Researcher: A lone tryptophan marks this site on the FAD-binding FR-type domain of the probable dihydroorotate dehydrogenase B (NAD(+)) electron transfer subunit from Methanocaldococcus jannaschii.

The target sequence is: EKPVICRIKEIIEESPTVKTFVVDKDFDFKPGQFAMLWLPGVDEKPFGFSSKNSFSVARVGEFTKKMHELKEGDIIGVRGPYGTYFEP

The starting minibinder, 94 residues long, is: SKKKDRKDLIKATKTLVKMAYQQLVQDAKDKKIDSSDVQKIKDYLITKKLGKLIKKILKNAKKFKKKDGEIDFNKLYDYVFDFVKKAIKKYKSR

A model of the two together, with the target as the first chain:
Amino acid sequence: EKPVICRIKEIIEESPTVKTFVVDKDFDFKPGQFAMLWLPGVDEKPFGFSSKNSFSVARVGEFTKKMHELKEGDIIGVRGPYGTYFEP
Amino acid sequence: SKKKDRKDLIKATKTLVKMAYQQLVQDAKDKKIDSSDVQKIKDYLITKKLGKLIKKILKNAKKFKKKDGEIDFNKLYDYVFDFVKKAIKKYKSR
Repeated sequence: EKPVICRIKEIIEESPTVKTFVVDKDFDFKPGQFAMLWLPGVDEKPFGFSSKNSFSVARVGEFTKKMHELKEGDIIGVRGPYGTYFEP
Repeated sequence: SKKKDRKDLIKATKTLVKMAYQQLVQDAKDKKIDSSDVQKIKDYLITKKLGKLIKKILKNAKKFKKKDGEIDFNKLYDYVFDFVKKAIKKYKSR
């Protein structure tokens, strides 16, 4: 499935090991859903939504280390939302 | 400025070629492209096709801009993806 191309609008350093990446597209997600985040020329991995336009990423491995190297204005691909969600 | 706008568009195009190639390679994993062909196709795109793509995009730069003057990355990606797809088909038919 083709990714939606998003530009990083803002990067919020939540802690020394967690950053929140705010993108320029909104996604209509439900709690429990995830998106595939795609780094150009690298890989894609699943992450939960922090909001309609943001993803919080802990630096725990090679992919997330490369995500933490992103700057405002860089582009990524986003596929989703995917996954089951919780209903009352 | 025009100089910055052209520079930004070239940078975006190069990045999106990487994504388009990666998308096509991933889509083709179940379709018999081996690792040596992957590198040859990448070399072909970089050496023979990238310059032509950049020239076409710069000639039509307004087509890839939004109302606010920012790059429309999804419109640009659609164009780049189609171009890369056609280039790979041409390489494979040689």

How do they meet?

Modeller: Every structure and binding outcome here comes from prediction, not measurement. The binder's first helix lies across the target's Trp38, Pro40 and Gly41, while its third helix meets the target's Lys2. Both cover the target's hydrophobic strand residues Ile5 and Ile75. Each mutant is compared with the working design, the best so far.

Researcher: Is E70R+F73R beneficial, detrimental or neutral?

Modeller: Strongly detrimental, by prediction. The binder's loop residue Glu70 forms a salt bridge with target Arg7, and its Phe73 rests on target Ile5 and Ile75. The mutant has no reliable placement. Charge repulsion and a charge against hydrophobic surface are both plausible causes.

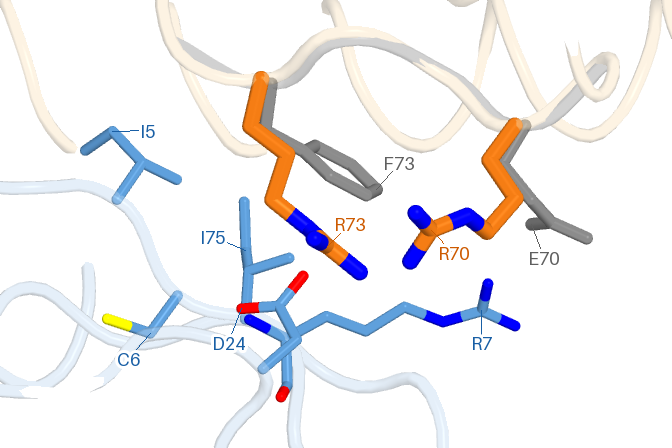
E70R+F73R overlaid on the earlier pose, with old side chains gray, new ones orange, and target residues, including Ile5, Arg7 and Ile75, blue. The close-ups each come from a single predicted structure, whose polar contacts are dashed; the description keeps to bonds found in a majority of the models.

Researcher: Does F73W reduce the binder's affinity?

Modeller: Yes, predicted affinity falls sharply, and no convincing complex emerges. Tryptophan is still aromatic, so its larger ring may simply not fit where phenylalanine meets the two target isoleucines.

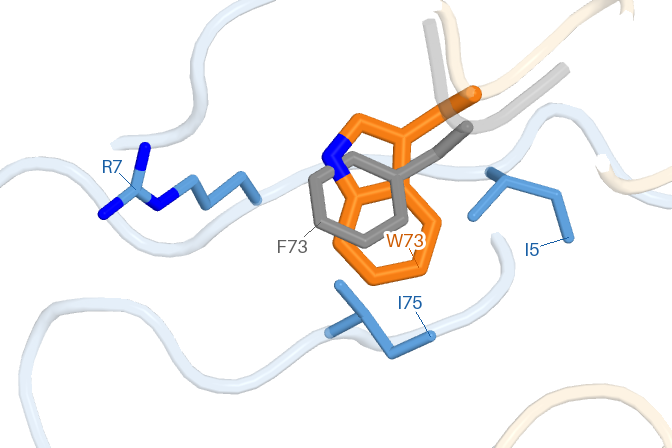
F73W overlaid on the earlier pose, beside target Ile5, Arg7 and Ile75.

Researcher: Verdict on F73W+Y77F?

Modeller: Highly detrimental in the model, with the binding arrangement unresolved. The second substitution strips the hydroxyl from binder Tyr77, which lies against target Lys2 and Ile5. Since F73W alone does comparable harm, this says little about that hydroxyl.

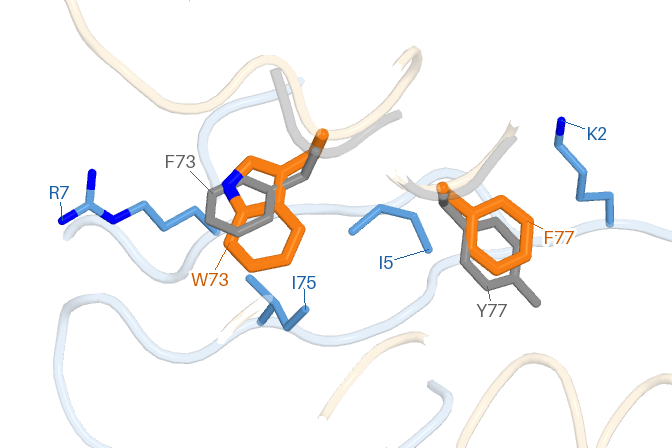
F73W+Y77F on the earlier pose, with target Lys2, Ile5, Arg7 and Ile75.

Researcher: Does binding rise after K18M+Y77R?

Modeller: No, predicted binding falls steeply. Binder Lys18 only grazes target Gly41, whereas Tyr77 sits in the interface. Replacing its ring with a positive charge near target Lys2 is the likelier problem, but with paired substitutions and no dependable pose, that is an inference.

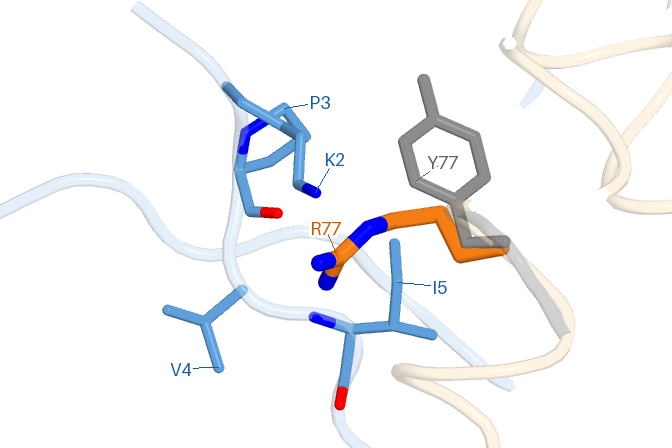
Y77R on the earlier pose, beside target Lys2, Pro3, Val4 and Ile5.

Researcher: Does N74K make the binder bind better?

Modeller: No, it is expected to bind far worse. Asn74, on the binder's third helix, touches target Ile5 and hydrogen-bonds to its backbone. A long, charged lysine probably cannot reproduce that short amide's geometry, and the mutant finds no clear position.

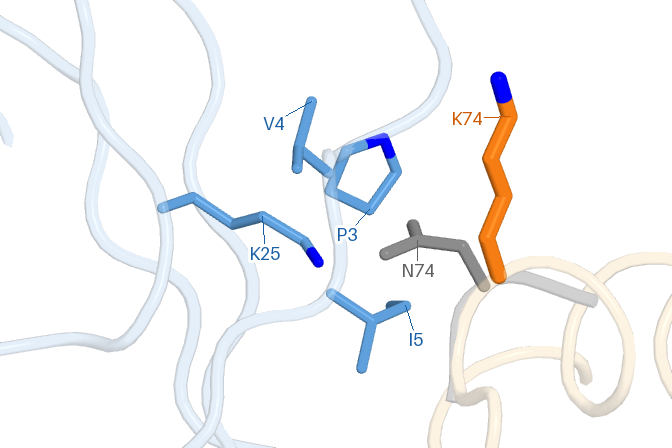
N74K on the earlier pose, with target Pro3, Val4, Ile5 and Lys25.

Researcher: Would Q23E be a step backward?

Modeller: Yes, modelled binding worsens greatly, leaving the docking uncertain. Gln23, on the binder's first helix, leans against target Lys2 and Trp38. Glutamate has nearly the same shape, which suggests that its charge, or the loss of a hydrogen-bond donor, is unwelcome despite the nearby lysine.

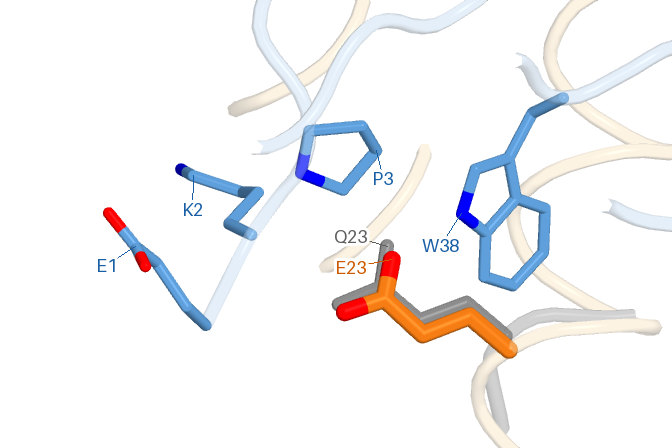
Q23E beside target Glu1, Lys2, Pro3 and Trp38.

Researcher: Choose a label for Q22Y: beneficial, detrimental or neutral.

Modeller: Detrimental, by a wide predicted margin. Binder Gln22 contacts target Trp38 and Gly41 and hydrogen-bonds to the glycine's backbone. Tyrosine yields no trustworthy complex, perhaps because a rigid ring cannot follow the contour of that target loop.

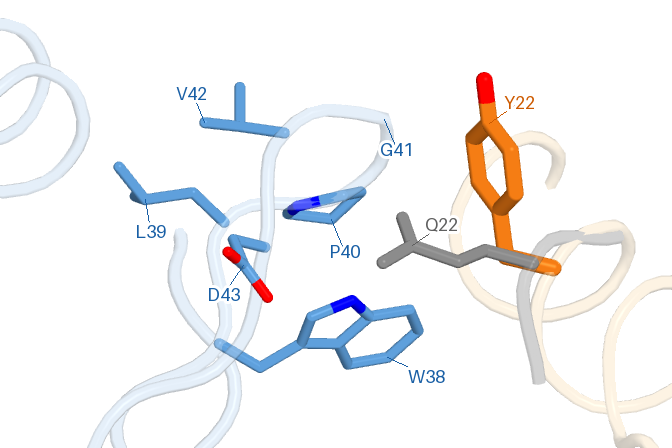
Q22Y beside the target stretch from Trp38 to Asp43.

Researcher: Does N74W lower affinity?

Modeller: Yes, computed affinity drops a long way, with no settled pose. Tryptophan offers more hydrophobic surface, but that apparently cannot make up for its bulk or for losing asparagine's hydrogen bond to target Ile5.

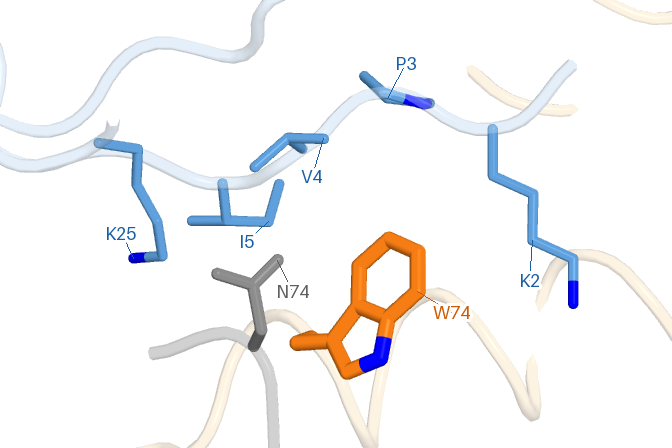
N74W beside target Lys2 through Ile5, and Lys25.

Researcher: What is the verdict on T15K+Y77K?

Modeller: Severely detrimental, as predicted binding goes. Binder Thr15 nestles against target Pro40 and Ile75, and Tyr77 helps cover target Ile5. Both lysines would bring charge to nonpolar surface, so either could explain why the mutant cannot be placed reliably.

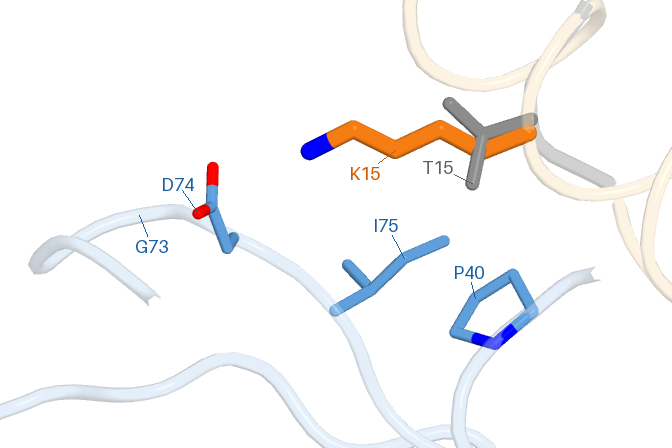
T15K on the earlier pose, near target Pro40, Gly73, Asp74 and Ile75.

Researcher: Determine whether binding rises after Q22N+Q23A.

Modeller: No, it falls heavily in the prediction, and the interface is ill defined. Both binder glutamines touch target Trp38. Shortening them together may uncover that ring and put target Gly41 out of reach, though neither substitution can be blamed individually.

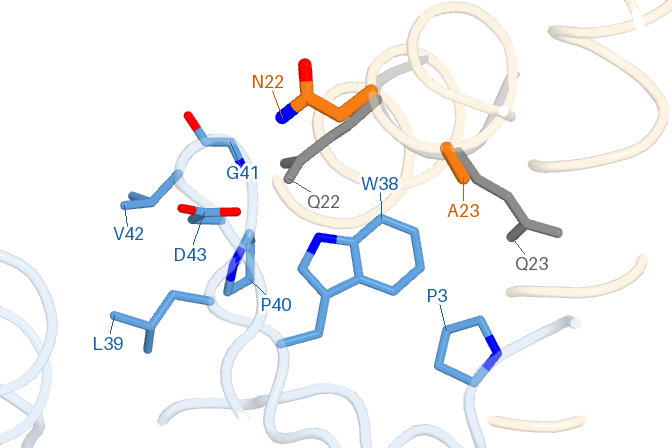
Q22N+Q23A on the earlier pose, with target Pro3 and Trp38 through Asp43.

Researcher: Does Y77F alone improve binding?

Modeller: No, it is predicted to bind worse. The ring keeps its contacts with target Lys2 and Ile5 and adds Pro3, while binder Phe81 also reaches Lys2. Those contacts do not explain the loss, but the hydroxyl appears to matter.

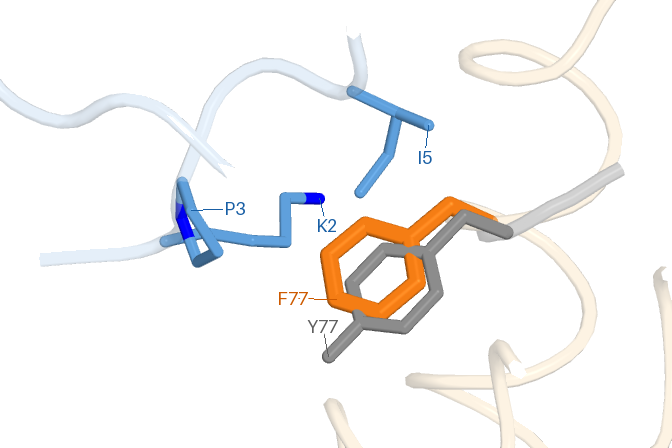
Y77F beside target Lys2, Pro3 and Ile5.

Researcher: Would Q22I+E70Q set the binder back?

Modeller: Yes, expected binding is much worse, with no credible pose. Isoleucine branches close to the backbone and cannot make glutamine's hydrogen bond to target Gly41, while E70Q removes the charge paired with target Arg7. Their effects cannot be separated here.

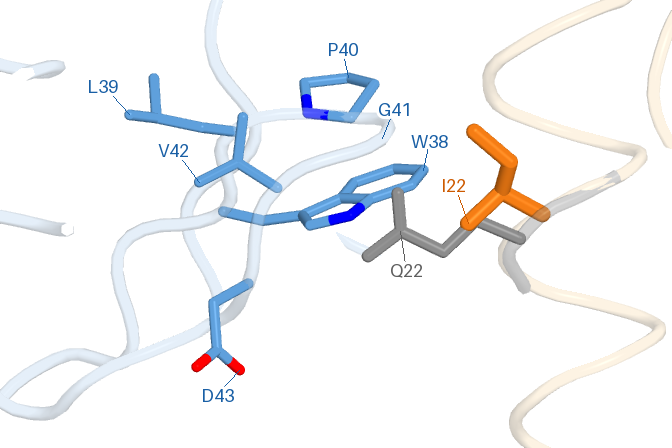
Q22I near target Trp38, Pro40, Gly41 and Asp43.

Researcher: Beneficial, detrimental or neutral for T15I+Q22F?

Modeller: Very detrimental in the model, which leaves the placement in doubt. Phenylalanine at binder position 22 may fit as poorly as tyrosine. Isoleucine at 15 could also crowd target Pro40 and Ile75, where the smaller threonine sits.

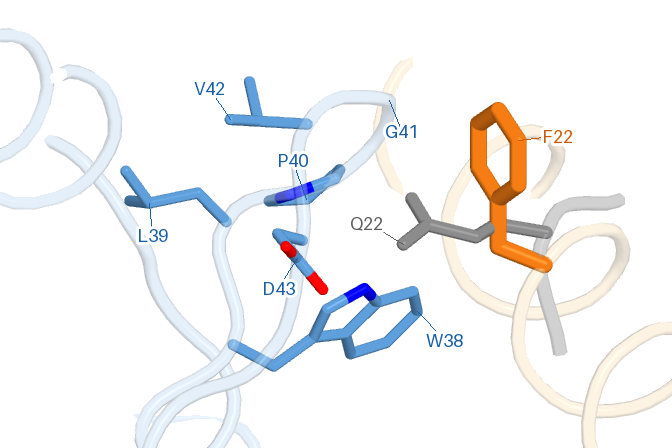
Q22F alongside target residues Trp38 through Asp43.

Researcher: Does Q22M reduce affinity for the target?

Modeller: No, it raises predicted affinity. Binder Met22 gives up the hydrogen bond to target Gly41 but still touches that residue and Trp38, and extends to Leu39, Pro40 and Asp43. A flexible, unbranched, nonpolar chain seems to mould to this loop in a way that rings and shorter or branched chains may not. Q22M joins the working design.

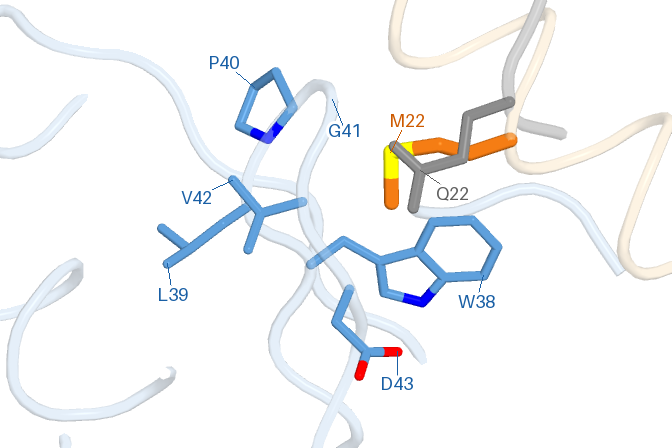
Q22M with target Trp38, Leu39, Pro40, Gly41, Val42 and Asp43.

Researcher: Your verdict on K90E?

Modeller: Detrimental, with a large predicted loss and no assured binding mode. Lys90, on the binder's third helix, makes no consistent contact with the target, so the contacts offer no explanation.

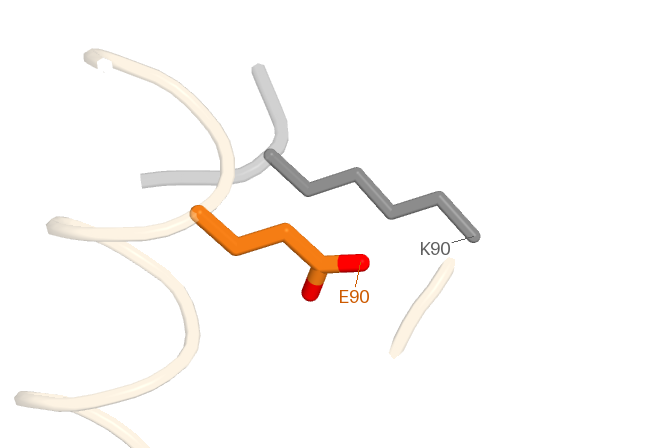
K90E, with no target residue close enough to be drawn.

Researcher: Does binding go up with Y77E?

Modeller: No, computed binding plunges. In the working design, Tyr77 lies on target Pro3 and Ile5. Glutamate gives no firm pose, probably because a small, charged carboxylate is a poor replacement for a ring over those nonpolar side chains.

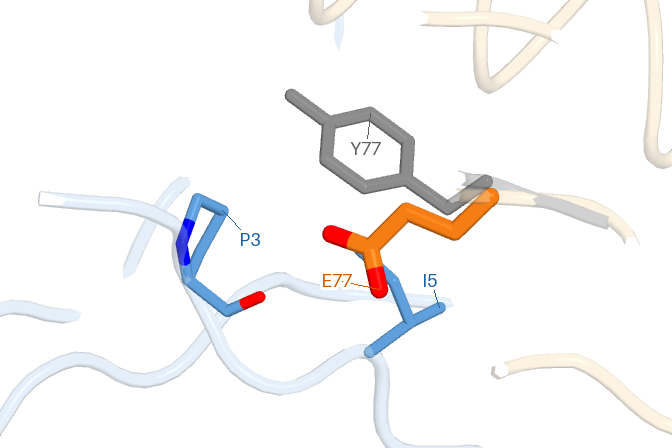
Y77E on the earlier pose, beside target Pro3 and Ile5.

Researcher: Does F73V make it bind the target better?

Modeller: Yes, predicted binding goes up. Binder Phe73 touches target Ile5, Arg7 and Ile75, whereas valine keeps only Ile5. Binder Met19 gains a contact with target Gly77, and the salt bridge from binder Glu70 to Arg7 disappears. A smaller nonpolar residue may let the helices settle more comfortably, which would also fit the result with tryptophan. The working design now carries Q22M+F73V.

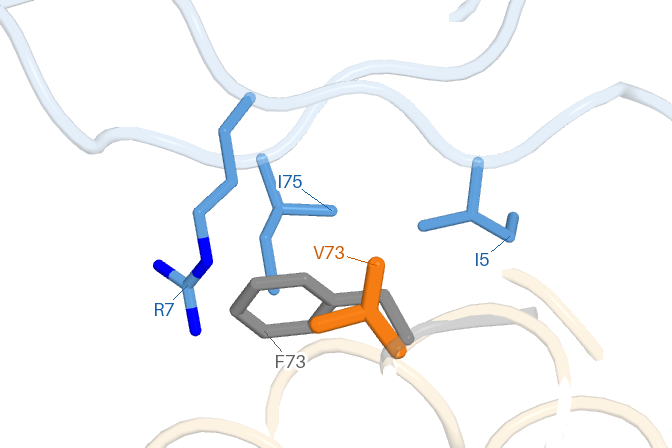
F73V beside target Ile5, Arg7 and Ile75.

Researcher: Would N74L be a step backward?

Modeller: Yes, a big one for modelled binding, and the complex becomes uncertain. Leucine is close to asparagine in size, but its side chain cannot hydrogen-bond. Together with lysine and tryptophan, it points to the bond with the backbone of target Ile5 as the important feature.

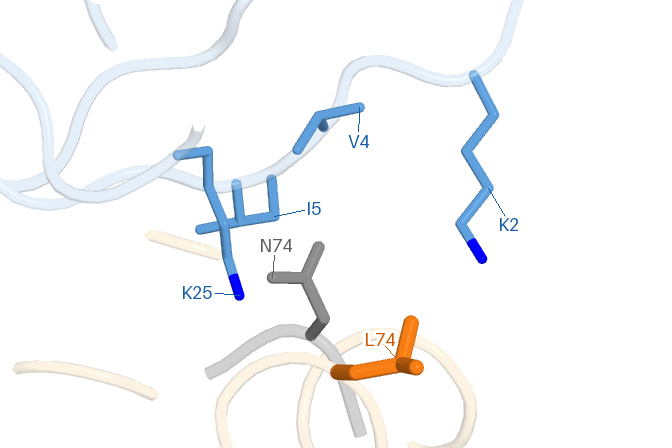
N74L on the earlier pose, with target Lys2, Val4, Ile5 and Lys25.

Researcher: Which label fits Q23N+I71T: beneficial, detrimental or neutral?

Modeller: Beneficial, by prediction, and both substitutions enter the working design. Binder Asn23 stays against target Lys2 and Trp38 and adds a hydrogen bond to the backbone of Glu1. Binder loop position 71 only brushes target Arg7, before and after. Elsewhere in the binder, Asp8 gains a salt bridge with Arg7 and Phe81 meets Lys2, while Met19 loses target Gly77. The new hydrogen bond is an attractive explanation, but neither substitution is tested alone.

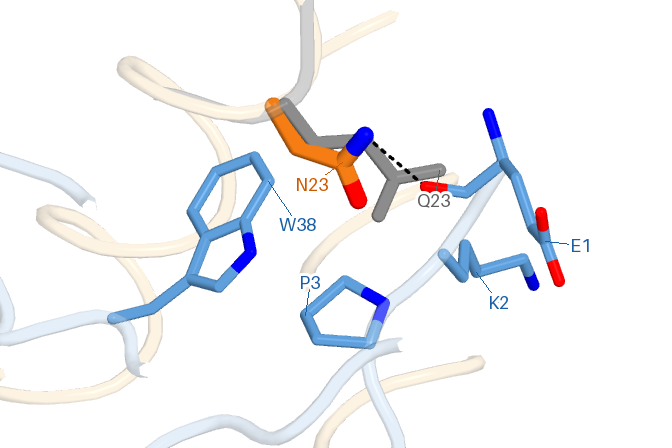
Q23N beside target Glu1, Lys2, Pro3 and Trp38.

Researcher: Which design is best overall?

Modeller: The one carrying Q22M+Q23N+I71T+F73V. It is predicted to bind far better than the starting design, with a confidently modelled interface.

Its sequence is: SKKKDRKDLIKATKTLVKMAYMNLVQDAKDKKIDSSDVQKIKDYLITKKLGKLIKKILKNAKKFKKKDGETDVNKLYDYVFDFVKKAIKKYKSR

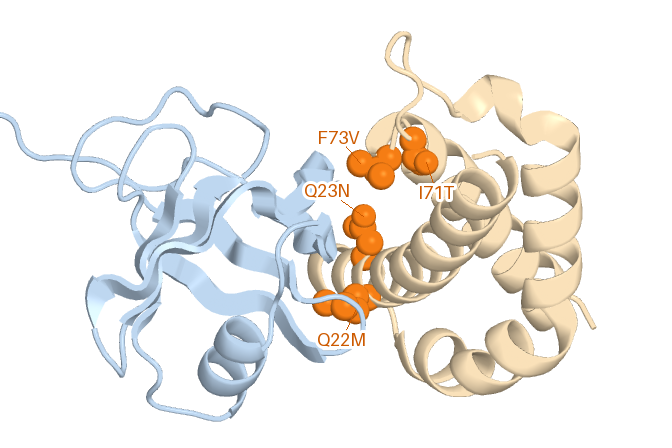
The whole final complex, with the target pale blue, the binder pale orange, and the side chains of Q22M+Q23N+I71T+F73V as orange spheres.

Researcher: What does this target want from a binder?

Modeller: The predictions favor closely fitted nonpolar cover over target Trp38, Pro40 and Ile5, edged with hydrogen bonds to the target's backbone. On the binder's first helix, Met19 spans all three residues, supported by Thr15 and Leu16, though none of these positions is varied alone. Position 22 does best with flexible methionine, and position 23 with a neutral amide, asparagine when accompanied by Thr71.

On the binder's third helix, they favor a small hydrophobic valine at 73, asparagine at 74 for its backbone hydrogen bond, and tyrosine at 77, hydroxyl included. Binder Asp8 and Asp78 pair with target Arg7 and Lys2 respectively, although their contributions are untested.

In the binder, the predictions argue against aromatic rings at 22, glutamate at 23, extra bulk at 73, replacing Asn74 and putting charge at 77. They also disfavor glutamate at 90, even though that position has no steady partner on the target.